Q: The target is the antitoxin of a RelE/RelB toxin-antitoxin system from Thermoactinomycetaceae.

Target sequence: MLMQPALSTDVRKNWSEFFDMVVRGKPQAVQRNRDLAMFIALPHMREILKRYRFTLEIIQEDDGSFTGELQEVDLMWNTDSIDQLKKILAQDLMEYARNYMEEFNLHFHSPNRRDHFPYVLHVLIHDNLVDIVKLIDGDLERT

Starting nanobody sequence: QVQLQESGGGLVQPGGSLRLSCAASGTTISYRLLGWYRQAPGKERELVASISGYDYTHYAESVEGRFTISRDNVKNTLYLQMNSLKPEDTAMYYCRDYHSNSWGQGTQVTVSS

Modelled complex:
């Protein structure tokens, strides 16, 4: 590994100093036997995750309603009121992301849902619905 | 490869109840937008109810308060509980998976007066 890991025994002995180095300094690798893990401060994780955004596609149904899809995570909603579409999809996305982490082994090891993980993680590092809506790109009425 | 099979239709008296089932194969229904539609003879197919990946529901005005859409992810099955049935609920009922745009073959509901 090109990054020099700290030994897990040294991290335990000096936990407060190690945590401060992660938060105020840089990402750190930790080694225990042959296992490796990384500690990354939240601002640095935001830089890694910032490109994981959602693309909204809208289809008008034969009955005049609208179906929206977040393509990256395959989430959909159908509504008569196009104005509420992003908000409801963001609510579904928050619940999906929470469920993904609650049942992580189920989702991450599914062939169709492994690639959702960075999107899920990007959602979960935000605080509220308003922030999640800002991750959704797309025109409501454009062709 | 997605296949949907409705069941649970039949003949019922006004005020009665039925529960429709839609068994899915070729995909899991978890986190999918699903719907029930109906078509009466000589009429266009209309949306009856839909359910989002996280159980936000929508109902047609004519059935709200009487019908309940739900799903069982373990059985991979969508349901429509229909209570207080009326003659105007007589139709062929179809389930839909919006993600694959797949439809079932339908199950007949007849409410005789």

A: All structures and binding effects here are model predictions, not experimental findings.

Q: The binder's Gly53, in CDR2, only grazes the target's Asp92. How would binding shift with Gly53Ser?

A: It would likely weaken. No reliable pose emerges, so the cause is uncertain, but there may be little room for serine here.

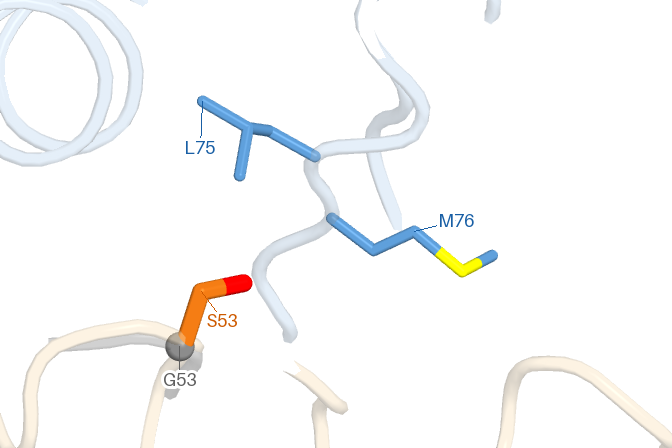
Gly53Ser near the target's Leu75 and Met76, with the old side chain gray, the new one orange and target residues blue. Each close-up shows one of several predicted models, with close polar atoms joined by dashes; the discussion ignores those that don't recur across predictions.

Q: In CDR1, Tyr31 lies against the target's Tyr96, Asn99 and His107, hydrogen-bonding to the last two. Does Tyr31Asn weaken or strengthen binding?

A: The prediction is that it weakens, and the binder cannot be placed confidently. Asparagine can hydrogen-bond, but probably cannot replace the ring's broad surface.

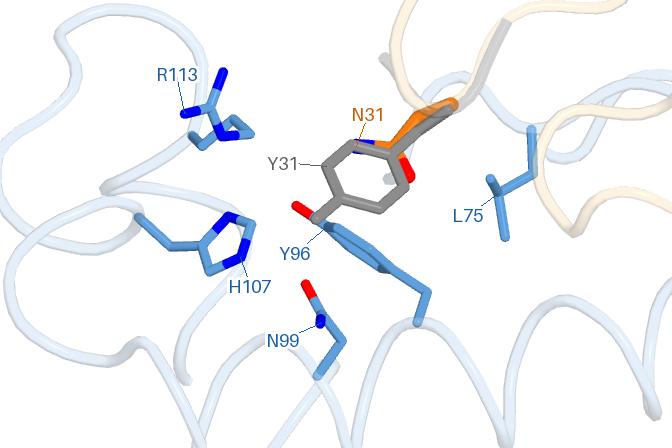
Tyr31Asn overlaid on the baseline pose, near the target's Tyr96, Asn99 and His107.

Q: Ser52, in CDR2, touches the target's Trp77 and hydrogen-bonds to Asp92. Is Ser52Met a downgrade from the baseline?

A: Yes, a predicted downgrade, with no dependable pose. A long, nonpolar side chain may crowd this spot.

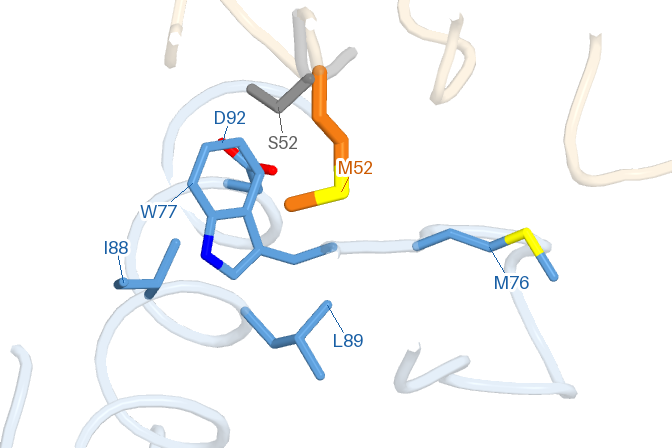
Ser52Met overlaid on the baseline pose, near the target's Trp77 and Asp92.

Q: Would Ser52Pro, at that same serine, hurt how the binder sticks?

A: Yes, it's predicted to hurt, and the placement is again uncertain. Proline lacks the hydroxyl and constrains the backbone, and either could matter.

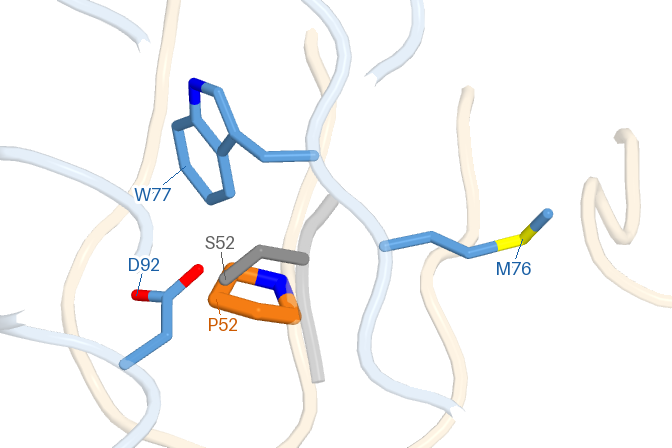
Ser52Pro beside the target's Met76, Trp77 and Asp92.

Q: Leu33, in CDR1, rests on the target's strand at Met76, Trp77 and Asn78. Rate Leu33Arg: helps, hurts or neutral?

A: Hurts, by prediction. No convincing pose forms. A long, charged side chain probably fits this largely nonpolar patch poorly.

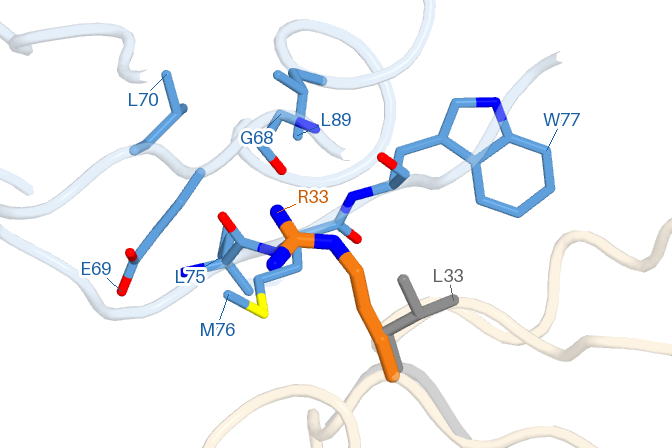
Leu33Arg overlaid on the baseline pose, near the target's Leu75, Met76 and Trp77.

Q: His58, in CDR2, leans on the target's Trp77. How would binding shift with His58Arg?

A: It would probably strengthen. Arginine lies along the target's Asn78 and Thr79, hydrogen-bonds to Asn78's backbone and side chain, and forms a salt bridge with Asp80. Its reach and charge likely outweigh the packing lost elsewhere, by binder Tyr31 on Asn99 and Tyr56 on Gln91. This becomes the baseline.

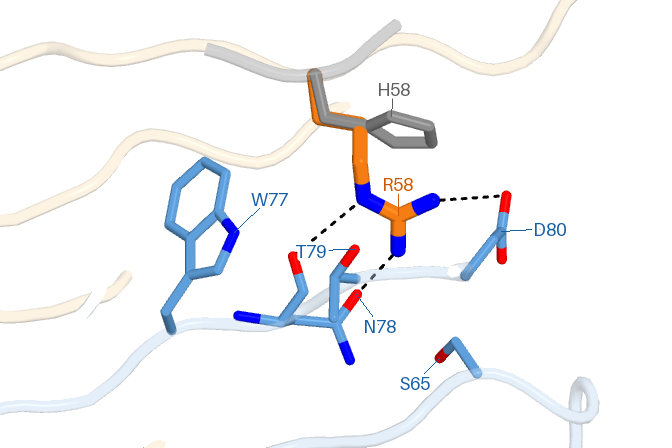
His58Arg with the target's Trp77, Asn78, Thr79 and Asp80.

Q: Gly53 now has no consistent target contact. Does Gly53Ala weaken or strengthen binding?

A: Neither; predicted binding is steady, so glycine stays. Alanine just brushes the target's Leu75 and Asp92. Binder Tyr56 regains Gln91, while His99 loses a hydrogen bond to Asp74. A methyl group seems to fit where serine, on the earlier baseline, did not.

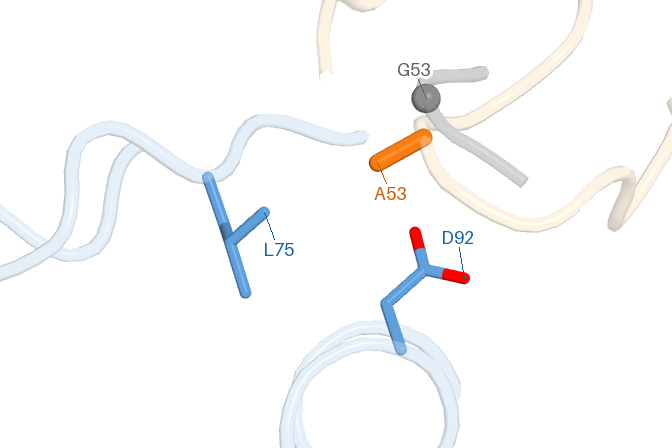
Gly53Ala near the target's Leu75 and Asp92.

Q: Leu33 still sits on the target's Met76, Trp77 and Asn78. Should Leu33Phe count as a downgrade?

A: Yes, a computed downgrade. The ring touches the same residues, and binder Tyr98 picks up Thr67 and Met76, but His99 loses a hydrogen bond to Asp74. The contacts don't clearly explain it; both replacements here may simply be too big.

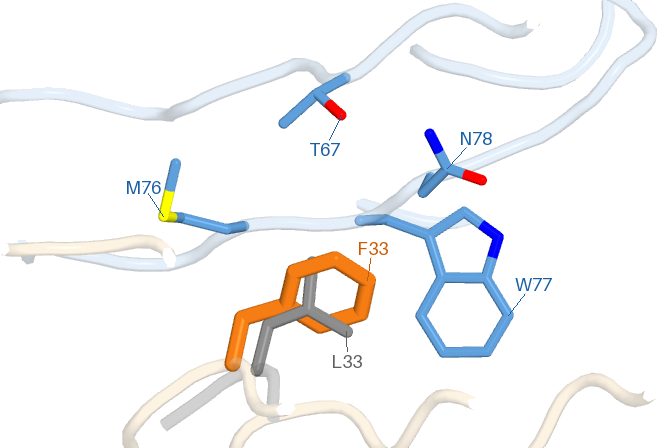
Leu33Phe with the target's Thr67, Met76, Trp77 and Asn78.

Q: In this baseline, Ser52 contacts only the target's Trp77. Would Ser52Ile hurt binding?

A: Yes, it's predicted to hurt badly, leaving no trustworthy pose. All three replacements here are bulkier and less polar than serine, which suggests a tight site suited to a small polar residue.

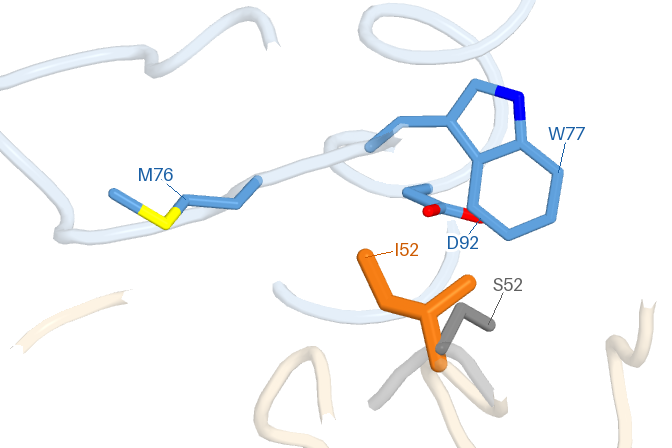
Ser52Ile overlaid on the baseline pose, near the target's Met76, Trp77 and Asp92.

Q: Tyr56, in CDR2, presses against the target's Trp77 and Asp92. Rate Tyr56Trp: helps, hurts or neutral?

A: Neutral in the model, so the baseline stands. Tryptophan touches Trp77 and Gln91 and hydrogen-bonds to Asp92, while binder His99 loses a hydrogen bond to Asp74. Gains and losses may cancel.

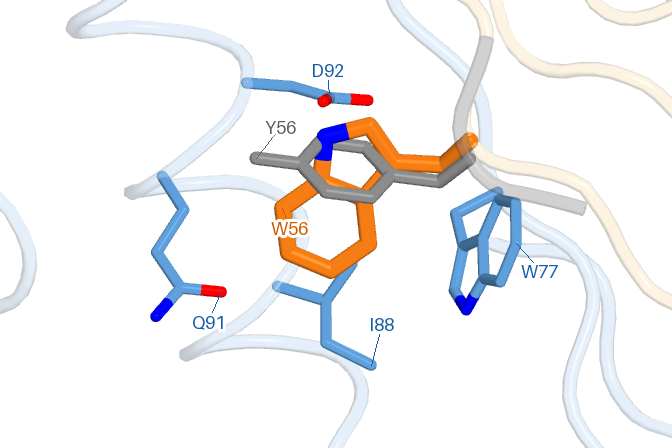
Tyr56Trp among the target's Trp77, Ile88, Gln91 and Asp92.

Q: Tyr31 now hydrogen-bonds to the target's Asn99 and rests against His107. How would binding shift with Tyr31Phe?

A: It would probably not shift, and tyrosine stays. Phenylalanine gives up the hydrogen bond but contacts His107 and Arg113. Taken with the asparagine result, this suggests the ring matters more than the hydroxyl.

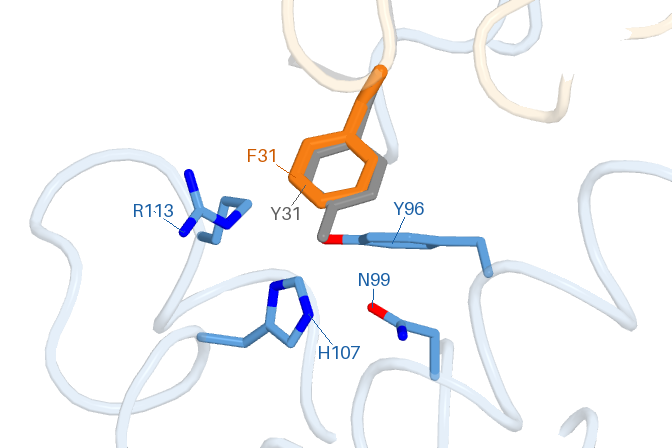
Tyr31Phe with the target's Tyr96, Asn99, His107 and Arg113.

Q: Tyr54, in CDR2, lies on the target's helix at Glu95 and Tyr96. Does Tyr54Phe weaken or strengthen binding?

A: It's expected to strengthen, and the replacement is kept. Phenylalanine holds both contacts and adds Asp92. The hydroxyl had no hydrogen-bond partner on the target, so dropping it may let the ring settle closer.

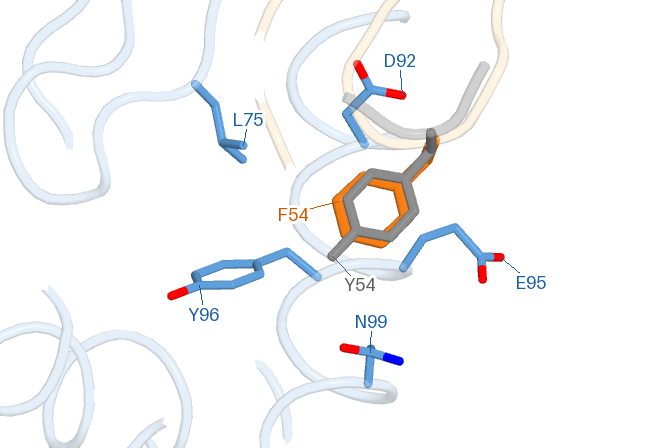
Tyr54Phe against the target's Asp92, Glu95 and Tyr96.

Q: Ser30, in CDR1, makes no lasting contact with the target. Is Ser30Lys a downgrade?

A: No, a large predicted upgrade, and the new baseline. Lysine only skims the target's Glu103 and Arg113, and binder Tyr31 loses its packing against His107, so the contacts hardly explain so large a gain. Attraction to the acidic Glu103 is plausible, since later models show a salt bridge there.

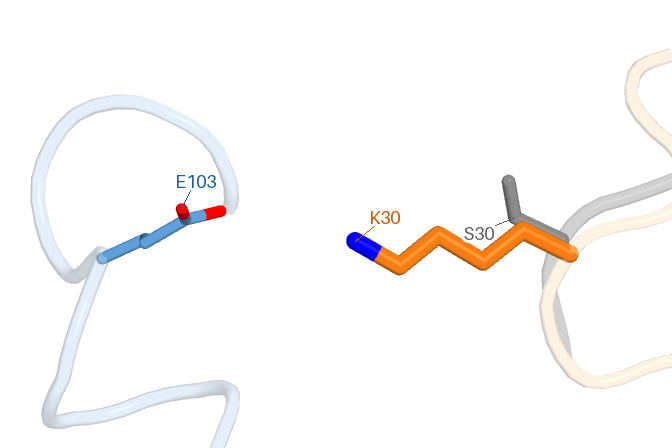
Ser30Lys near the target's Glu103.

Q: Tyr56 now touches the target's Trp77, Ile88, Gln91 and Asp92, and hydrogen-bonds to Gln91. Would Tyr56His hurt binding?

A: No, it should actually help, by prediction, and it carries forward. Histidine stays against Trp77 and Ile88 and hydrogen-bonds to both Gln91 and Asp92, though binder His99 loses a hydrogen bond to Asp74. Tryptophan also bonded to Asp92 without a gain, so the benefit may come from a compact ring reaching both partners.

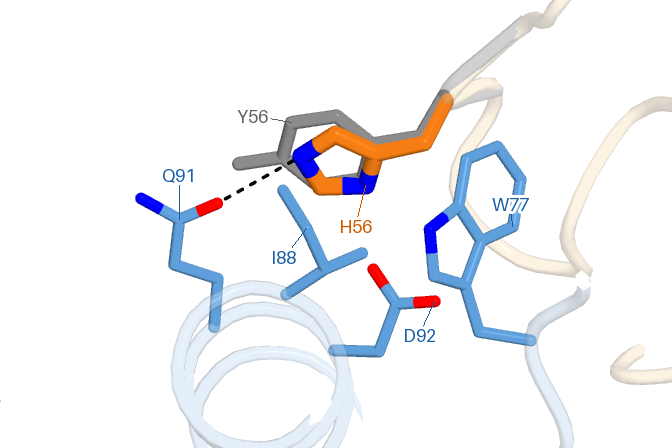
Tyr56His among the target's Trp77, Ile88, Gln91 and Asp92.

Q: Phe54 covers the target's Asp92, Glu95 and Tyr96. Rate Phe54Asn: helps, hurts or neutral?

A: Hurts greatly, in the model. Asparagine hydrogen-bonds to Asp92's backbone and side chain and still touches Glu95, but loses Tyr96. Binder His99 regains its bond to Asp74, yet Lys30 loses its salt bridge to Glu103, Ser52 its hydrogen bond to Asp92, and His56 its contact with Ile88. The ring probably braces this region in a way polar bonds cannot.

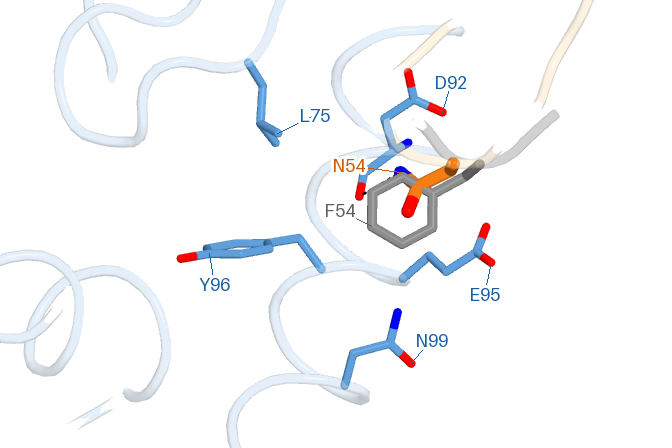
Phe54Asn against the target's Asp92, Glu95 and Tyr96.

Q: Tyr98, in CDR3, rests on the target's Asn78. How would binding shift with Tyr98Ile?

A: It would likely weaken sharply. Isoleucine makes only glancing contact with the target's Thr67 and Met76, and the binder changes position. A shorter, branched side chain probably cannot support the pose as the flat ring does.

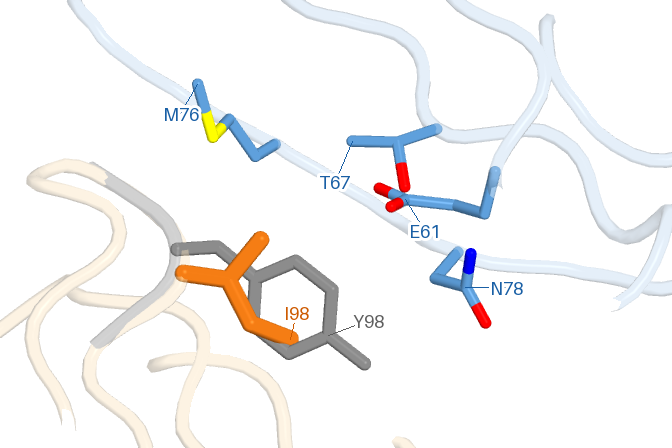
Tyr98Ile near the target's Thr67, Met76 and Asn78.

Q: Which design comes out best overall?

A: The one carrying Ser30Lys, Tyr54Phe, Tyr56His and His58Arg. It is predicted to bind far better than the start, with a confidently modelled interface.

Final sequence: QVQLQESGGGLVQPGGSLRLSCAASGTTIKYRLLGWYRQAPGKERELVASISGFDHTRYAESVEGRFTISRDNVKNTLYLQMNSLKPEDTAMYYCRDYHSNSWGQGTQVTVSS

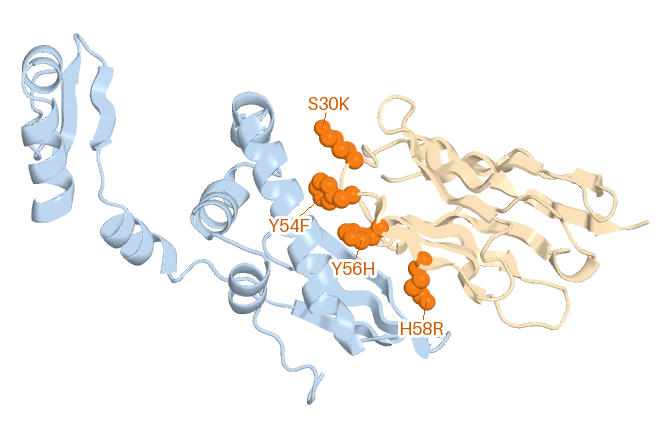
The final complex, with the target pale blue, the binder pale orange and the side chains that differ from the start as orange spheres.

Q: What does this target want from a binder?

A: The predictions favor a binder spanning the target's strand from Asp74 to Thr79 and its helix from Ile88 to Asn99. On the strand, they favor a medium-sized nonpolar residue, leucine, at binder position 33, and tyrosine at 98. Toward the helix, they favor aromatic rings at 31 and 54, with tyrosine or phenylalanine at 31 and phenylalanine at 54. A compact hydrogen-bonding ring, histidine, suits 56.

Positive charges meet the target's acidic residues: binder Arg58 pairs with Asp80, Lys30 with Glu103, and Arg96 with Glu61. Binder His99 contacts Asp74, Leu75 and Met76, although neither it nor Arg96 is tested by replacement.

The predictions also favor keeping serine at 52 and glycine or alanine at 53. They argue against bulk or proline at 52, larger or charged side chains at 33, and trading the rings at 31, 54 or 98 for smaller, nonaromatic residues.